A phenylalanine on a helix of the target, an archaeal N-alpha-acetyltransferase, sits ringed by side chains of the starting design, a helical minibinder of 90 residues. All structures and binding effects described here are computed; none is measured.

Target sequence: MTFIVREAQREDLSKVIKINREVLPENYPPFYFELHLNQFGKAFLVAEENGEVLGYIMCRVEYDNLYTNPSKVGKRGHIISLAVVESARRRGIGTALMIEAMESMKKFYGAEEYYLEVRVSNEPAIRLYKKLGYSVIKVIPNYYLDGEDAYLMARPA

Starting binder: MSFRELKEKMMRADGYVKELKRIIKENPGITVDELFEEAIKVGKKYFTEDEVEQIKEFIKEFREKYPELEDPNEALMAVELFVSFNIVIN

Predicted starting complex, target first:
């Protein structure tokens, strides 16, 4: 137990962007990270150990019909991007980032549910999300640039 | 704000973004500045005058901060986030 989870700071963004480009095929421009930090900073978290950023989670809150209760309009907590550097995997960092981000989205932004998109081929991530109480709501065809489908997964807050 | 009012705002924002996505798709050579001009023009169909003024001010500030941005899809991402965070939620 040597890492901590904390709010990202502006100074972390270059490292966050680097992790995003190294770990994920879905790469966002720098302004996208900055806008999320500015508007939903309490749900933009990093995992850090000895001053080194090992992973991040970037989220926002949206108004829409809830996936977990479609007759209701409310605040959906959207997990946009989650990445952990390869060398730091299997240490519970992804789980810790998810748990703290969900708590923050509920506490500070009033999220009533959480949802995300995940590649249908990403079995380890899907297993993690199921353990965290997420269920598959629907398949989004050709969601990713390479044509892969996404599962949309959600859970109540 | 009422559920009906919120739902109407969300529907207008969704229509707005879809129209801008269509414009980019139909005009493959569109520049960021041209996309931003369309974002203001199309905004008049979906939002109040005050809301359109907010979009215009955002675009001005954003362009000053990120003058190197050349991808109209990225410009649309910025506008989509602004509308979501500041028009629909607020």
């Amino acid at each position: 137990m040597t890492f901590i989870v904390r709010e990202a700071q502006r100074e972390d963004l270059s490292k966050v962007i680097k992790i995003n480009r190294e770990v994920l095929p879905e790469n966002y421009p720098p302004f996208y990270f900055e806008l999320h930090l500015n508007q939903f900073g309490k749900a933009f978290l990093v995992a850090e150990e000895n001053g080194e950023v090992l992973g991040y989670i970037m989220c926002r809150v949206e108004y829409d019909n809830l996936y977990t209760n479609p007759s209701k309009v409310g605040k959906r907590g959207h997990i946009i991007s989650l990445a952990v550097v390869e060398s730091a995997r299997r240490r519970g960092i992804g789980t810790a980032l998810m748990i703290e981000a969900m708590e923050s989205m509920k506490k500070f932004y009033g999220a009533e549910e959480y949802y995300l998109e995940v590649r249908v081929s990403n079995e380890p991530a899907i297993r993690l999300y199921k353990k965290l109480g997420y269920s598959v709501i629907k398949v989004i065809p050709n969601y990713y640039l390479d044509g892969e489908d996404a599962y949309l997964m959600a859970r109540p807050a | 704000m009422s559920f009906r009012e919120l739902k109407e705002k969300m529907m207008r924002a969704d229509g707005y973004v879809k129209e801008l996505k269509r414009i980019i798709k139909e005009n493959p050579g569109i520049t960021v500045d041209e996309l931003f001009e369309e974002a203001i023009k199309v905004g008049k169909k979906y939002f109040t005058e005050d809301e359109v003024e907010q979009i215009k001010e955002f675009i001005k500030e954003f362009r000053e901060k990120y003058p190197e941005l050349e991808d109209p899809n990225e410009a649309l991402m910025a506008v989509e986030l602004f509308v979501s965070f500041n028009i629909v939620i607020n």

That phenylalanine is target F31, and around it lie binder F62, Y66, L69, E74, M77 and A78. The binder's fourth helix continues past target L35, H36, Q39 and F40 to a strand bearing Y63. Its first helix also meets target Y63, along with D64 and V73. Each trial is compared with the current lead, initially the starting design.

## Trial 1: positions 66 and 81

The variant with Y to N at position 66 and L to N at position 81 seems, in the prediction, to bind less strongly than the current lead. In the lead, loop residue Y66 rests against target F31 and hydrogen-bonds to E34, while L81 on helix 4 meets target L35, H36 and R60. The variant cannot be placed reliably on the target. Asparagine offers less nonpolar surface and is a poor helix former, but either substitution could be responsible. Neither is kept.

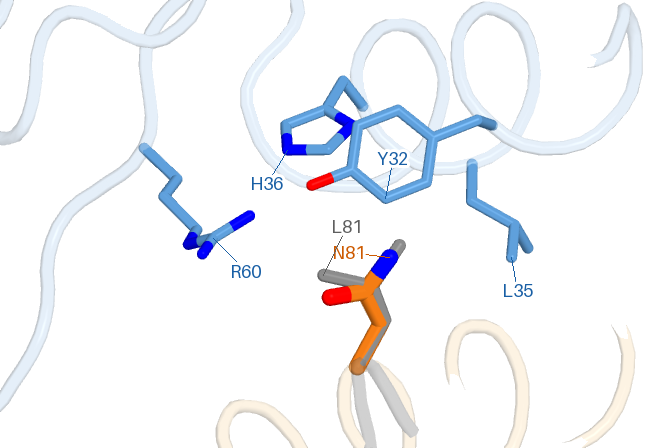
L to N at position 81, laid onto the lead's pose, with the old side chain gray, the new one orange and target Y32, L35, H36 and R60 blue. Dashes in these pictures mark polar contacts in a single prediction; some don't hold up in repeat predictions, and the text doesn't count them.

## Trial 2: positions 7 and 10

With K to Y at position 7 and M to Y at position 10, the modelled variant probably binds less strongly. Both positions lie on helix 1, where K7 has no consistent partner and M10 fits against target Y63, D64 and V73. No dependable binding mode emerges for the variant. A rigid ring may crowd the space that flexible methionine occupies, though the two effects cannot be separated. The lead stands.

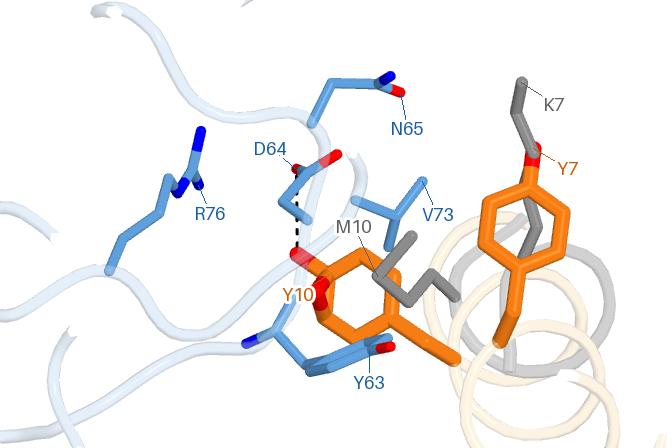
K to Y at position 7 and M to Y at position 10, with target Y63, D64, N65 and V73.

## Trial 3: positions 85 and 88

The substitutions are F to N at position 85 and V to W at position 88; predicted binding is diminished. On helix 4 of the lead, F85 lies against target Q39 and F40, and V88 against target Y63. The variant's placement is uncertain. Losing an aromatic contact, forcing in a bulky tryptophan, or both could account for the result, and the pair is dropped.

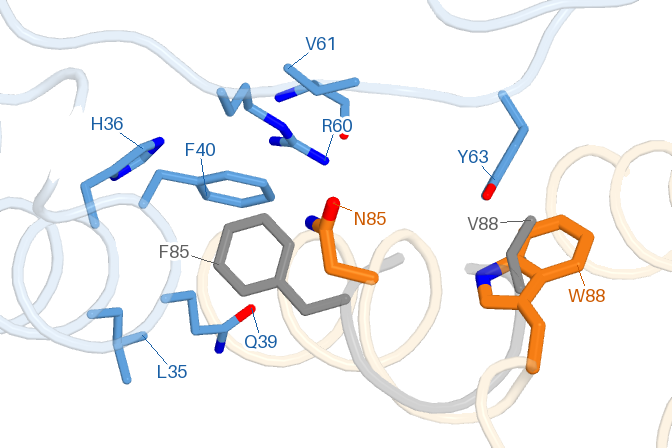
F to N at position 85 and V to W at position 88, with target residues including Q39, F40 and Y63.

## Trial 4: position 74

With E to Y at position 74, the binder is predicted to hold the target less firmly. E74, early in helix 4, leans on target P29 and F31. Tyrosine might look a natural partner for those rings, yet the variant finds no well-defined position on the target. The contacts leave the loss unexplained, and glutamate stays.

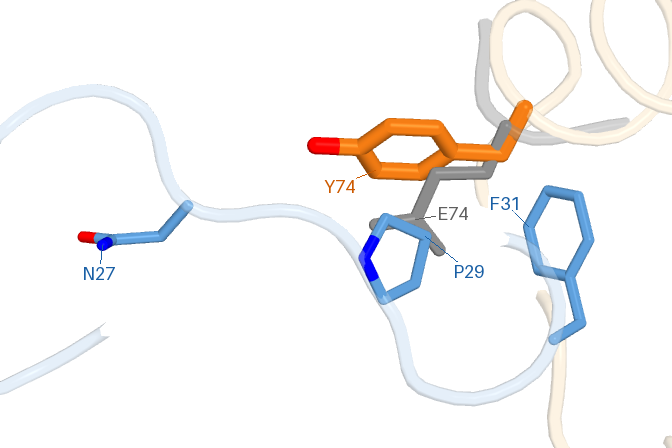
E to Y at position 74, with target N27, P29 and F31.

## Trial 5: position 89

Changing I to L at position 89 leaves the modelled binder about as sticky toward the target as the current lead. I89, at the end of helix 4, sits against target Y63, whereas leucine only grazes target F40, V61, E62 and Y63. Exchanging a solid contact for a spread of faint ones appears to be an even trade. The lead is unchanged.

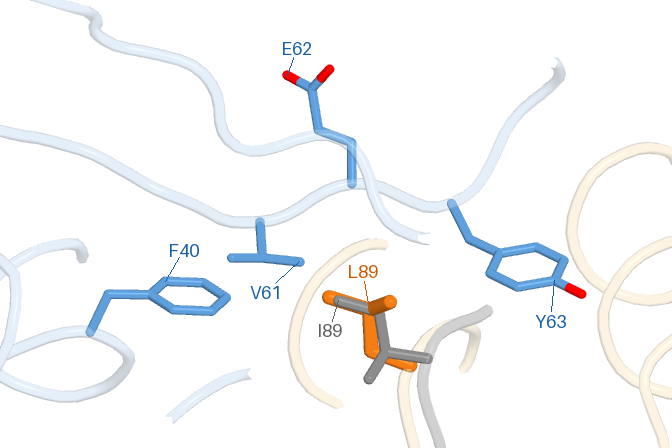
I to L at position 89, with target F40, V61, E62 and Y63.

## Trial 6: position 81

It seems from the computation that L to G at position 81 makes binding far weaker than in the current lead. Glycine removes the side chain that reaches target L35, H36 and R60, and no reliable complex is predicted. It also makes the backbone more flexible in the middle of helix 4, so the cost may reflect a loosened helix as well as lost contact. Leucine is retained.

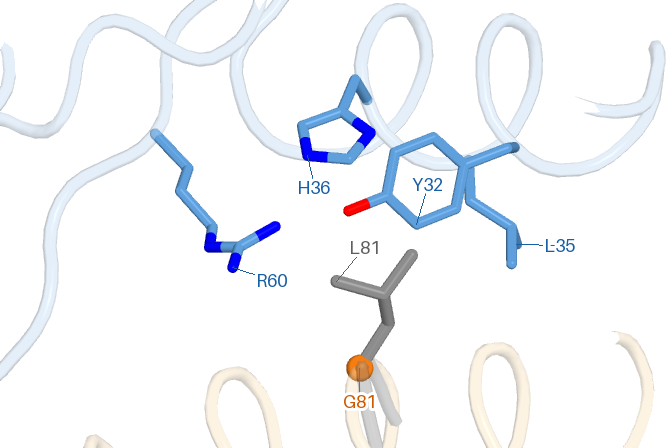
L to G at position 81, laid onto the lead's pose, with target Y32, L35, H36 and R60.

## Trial 7: position 3

The variant with F to Q at position 3 is predicted to bind far more strongly. F3, near the start of helix 1, presses against target V73, which glutamine only brushes. The contacts alone do not explain so large a gain. One possibility is that a flexible polar side chain suits this edge of the interface better than a bulky ring. This variant becomes the current lead.

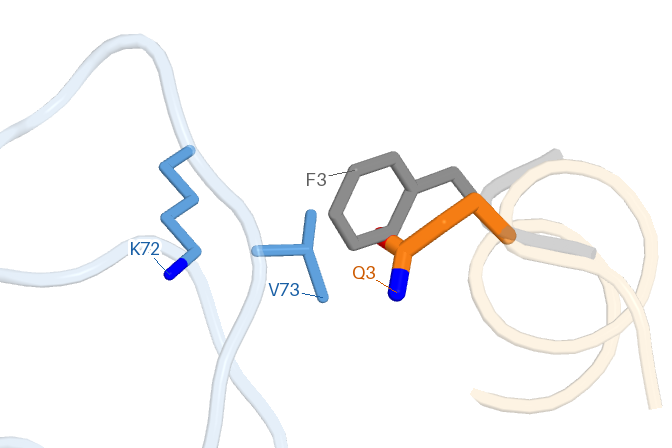
F to Q at position 3, with target K72 and V73.

## Trial 8: positions 10 and 14

The substitutions are M to V at position 10 and D to K at position 14; computed binding is enhanced. On helix 1, valine keeps methionine's contacts with target Y63 and D64 but gives up V73. D14 has no regular partner, whereas K14 forms a salt bridge with target D64. Binder L81 also regains contact with target R60. Replacing a negative charge with a positive one near an aspartate plausibly helps, although neither substitution is tested alone. Both are carried forward.

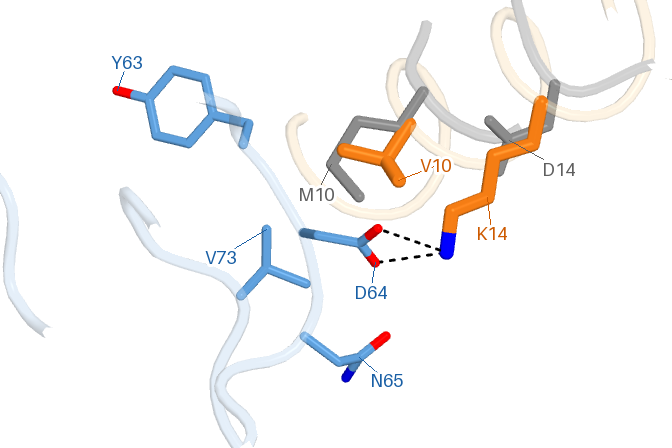
M to V at position 10 and D to K at position 14, with target Y63, D64, N65 and V73.

## Trial 9: position 84

With S to L at position 84, the binder is expected to hold the target about as firmly as the current lead. S84 on helix 4 skims target V61 and E62, while leucine makes no lasting contact. Elsewhere, binder M77, L81 and F85 pick up target F31, Y32 and H36, respectively, without a net benefit. The added nonpolar surface apparently goes unused, and serine stays.

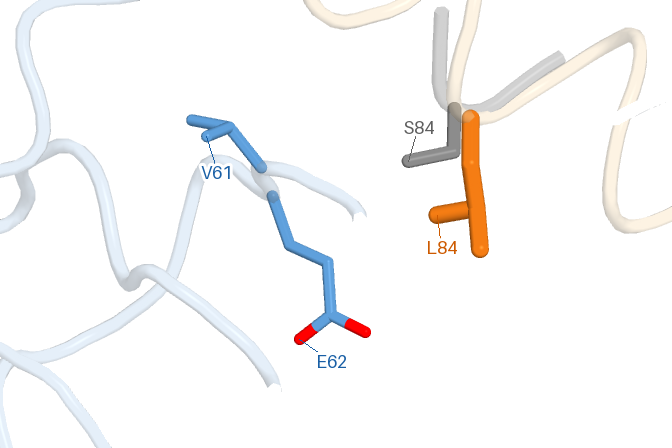
S to L at position 84, with target V61 and E62.

## Trial 10: positions 81 and 84

Together, L to A at position 81 and S to L at position 84 leave the binder's predicted stickiness about the same. Where L81 nestles against target L35, H36 and R60, alanine only just reaches Y32 and L35, and L84 grazes target R60. Binder M77 gains target P29, and F85 gains target L35 and H36, which may compensate. Alanine also favors a helix, unlike the glycine and asparagine tried on the starting design, so helix stability may matter more than size at position 81. The lead is unchanged.

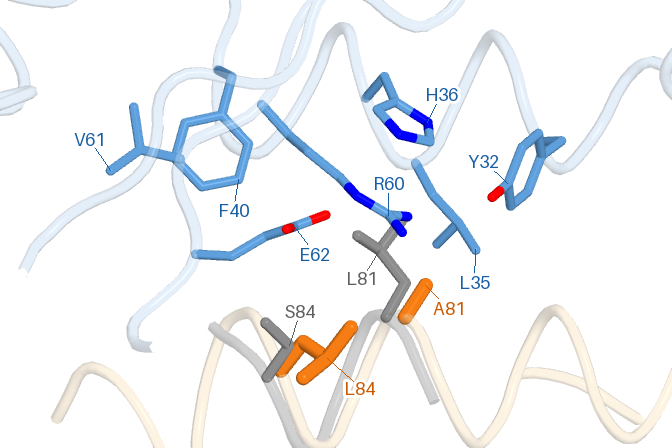
L to A at position 81 and S to L at position 84, with target residues including Y32, L35, H36 and R60.

## Trial 11: position 77

The variant with M to F at position 77 appears, as modelled, to bind less strongly than the current lead. M77 on helix 4 lies against target Y32, but phenylalanine keeps no stable contact with the target. Methionine can presumably bend into a space that a rigid ring cannot use, and it is kept.

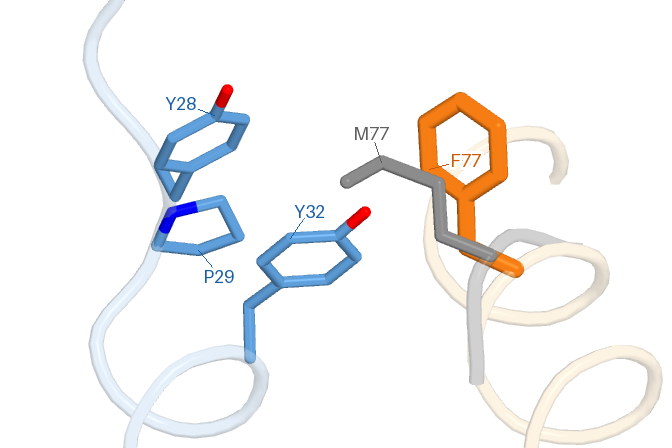
M to F at position 77, with target Y28, P29 and Y32.

## Trial 12: position 88

With V to M at position 88, the modelled variant probably binds about as strongly as the current lead. Both side chains rest on target Y63, and binder Q3 gains a contact with target K72. Valine seems to supply enough nonpolar surface for this tyrosine already, and it remains in the lead.

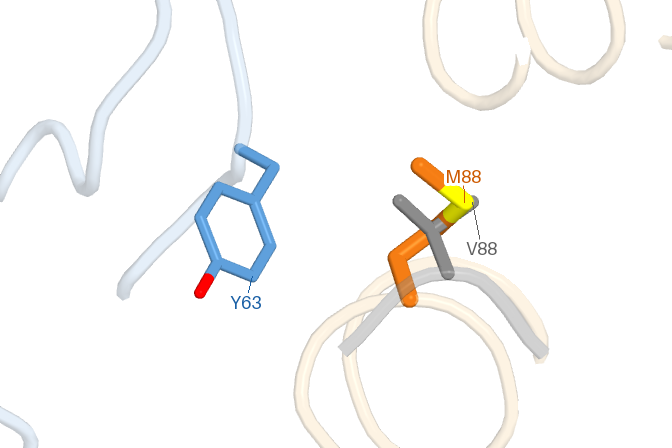
V to M at position 88, with target Y63.

## Trial 13: position 14

The substitution is K to R at position 14; predicted binding is roughly preserved. Arginine maintains the salt bridge to target D64 and adds a hydrogen bond to N65, while binder Y66 settles against target E34. The shared positive charge may be what counts, since a surface hydrogen bond competes with water and often adds little. Lysine stays.

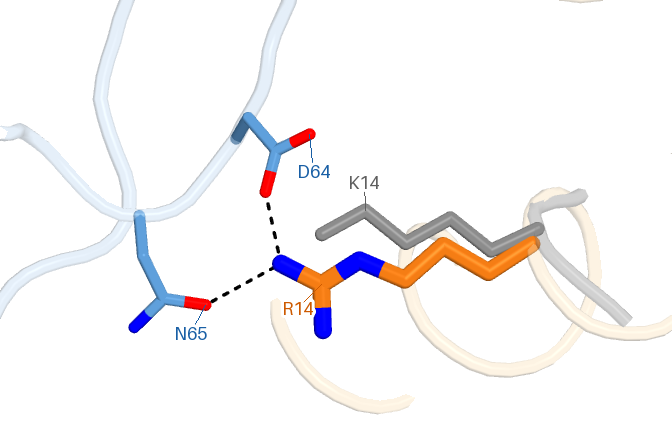
K to R at position 14, with target D64 and N65.

## Trial 14: position 89

With I to L at position 89, the binder is computed to hold the target more firmly. Isoleucine reaches only target Y63, whereas leucine now fits against F40, V61, Y63 and K75. The same substitution is about neutral in trial 5, before positions 3, 10 and 14 change. The altered first helix may seat the binder so that leucine, which branches farther from the backbone, can fill this largely nonpolar patch. The variant becomes the current lead.

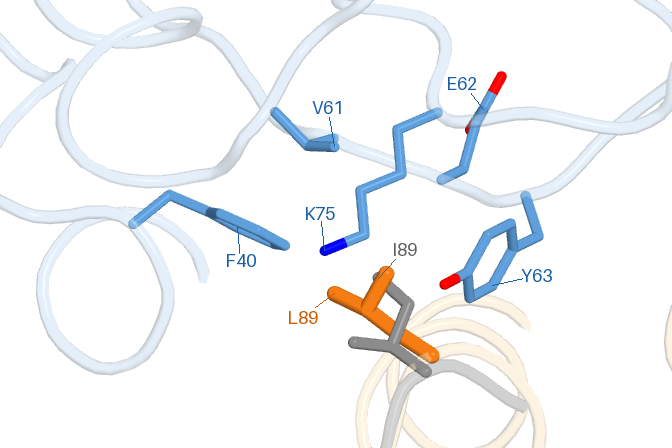
I to L at position 89, with target F40, V61, E62, Y63 and K75.

## Trial 15: position 43

Changing G to A at position 43 renders the modelled binder neither appreciably more nor less sticky. The position lies on helix 2, and neither residue engages the target. Any stability that alanine lends the helix does not show in predicted binding, so the lead stands.

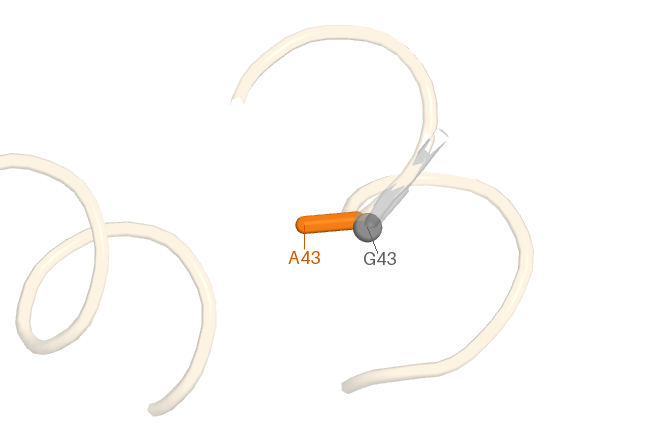
G to A at position 43, with no target residue near enough to be drawn.

## Trial 16: positions 3 and 62

It seems that Q to V at position 3 with F to I at position 62 gives weaker predicted binding than the current lead. In this lead, Q3 touches target V73 and hydrogen-bonds to its backbone; valine does neither. F62 on helix 3 meets target F31, while isoleucine merely brushes target L35. The salt bridge from binder K65 to target E34 also disappears. Either substitution could carry the cost, and neither is kept.

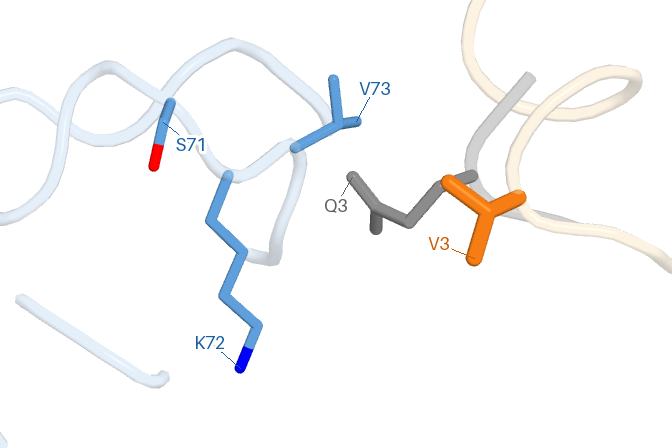
Q to V at position 3, with target S71, K72 and V73.

## The resulting design

The best design overall comes from trial 14 and is predicted to bind far more strongly than the start. It carries F to Q at position 3, M to V at position 10, D to K at position 14 and I to L at position 89.

Final binder: MSQRELKEKVMRAKGYVKELKRIIKENPGITVDELFEEAIKVGKKYFTEDEVEQIKEFIKEFREKYPELEDPNEALMAVELFVSFNIVLN

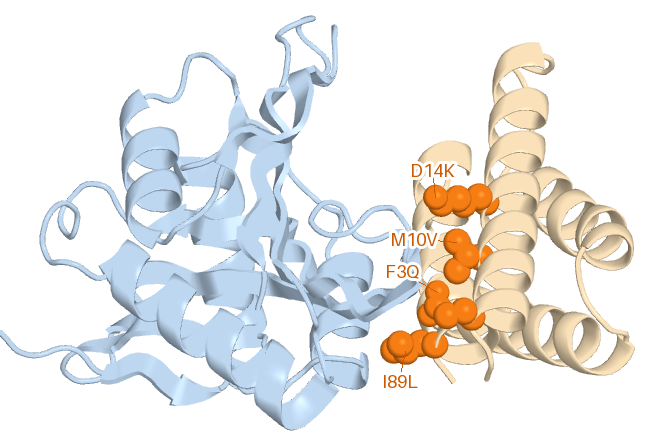
The whole final complex, with the target pale blue, the binder pale orange and side chains that differ from the start as orange spheres.

## What the target wants

The predictions favor a largely nonpolar face on binder helix 4: flexible M77 against target Y32, a helix-forming residue at position 81 beside target L35, and aromatic F85 against target Q39 and F40. Valine or methionine at position 88 covers target Y63. Given the changes in helix 1, leucine is preferred at position 89, where it also reaches target F40, V61 and K75.

On helix 1, they favor polar glutamine at position 3 near target V73, and compact valine at position 10 together with lysine or arginine at position 14, opposite target D64. Around target F31, the best design keeps aromatic F62 and Y66 alongside L69, E74 and A78, with binder K65 pairing with target E34.

The predictions argue most clearly against glycine at position 81, phenylalanine at positions 3 or 77, and tyrosine at position 74. Known only as unfavorable pairs are asparagines at 66 and 81, tyrosines at 7 and 10, asparagine at 85 with tryptophan at 88, and valine at 3 with isoleucine at 62.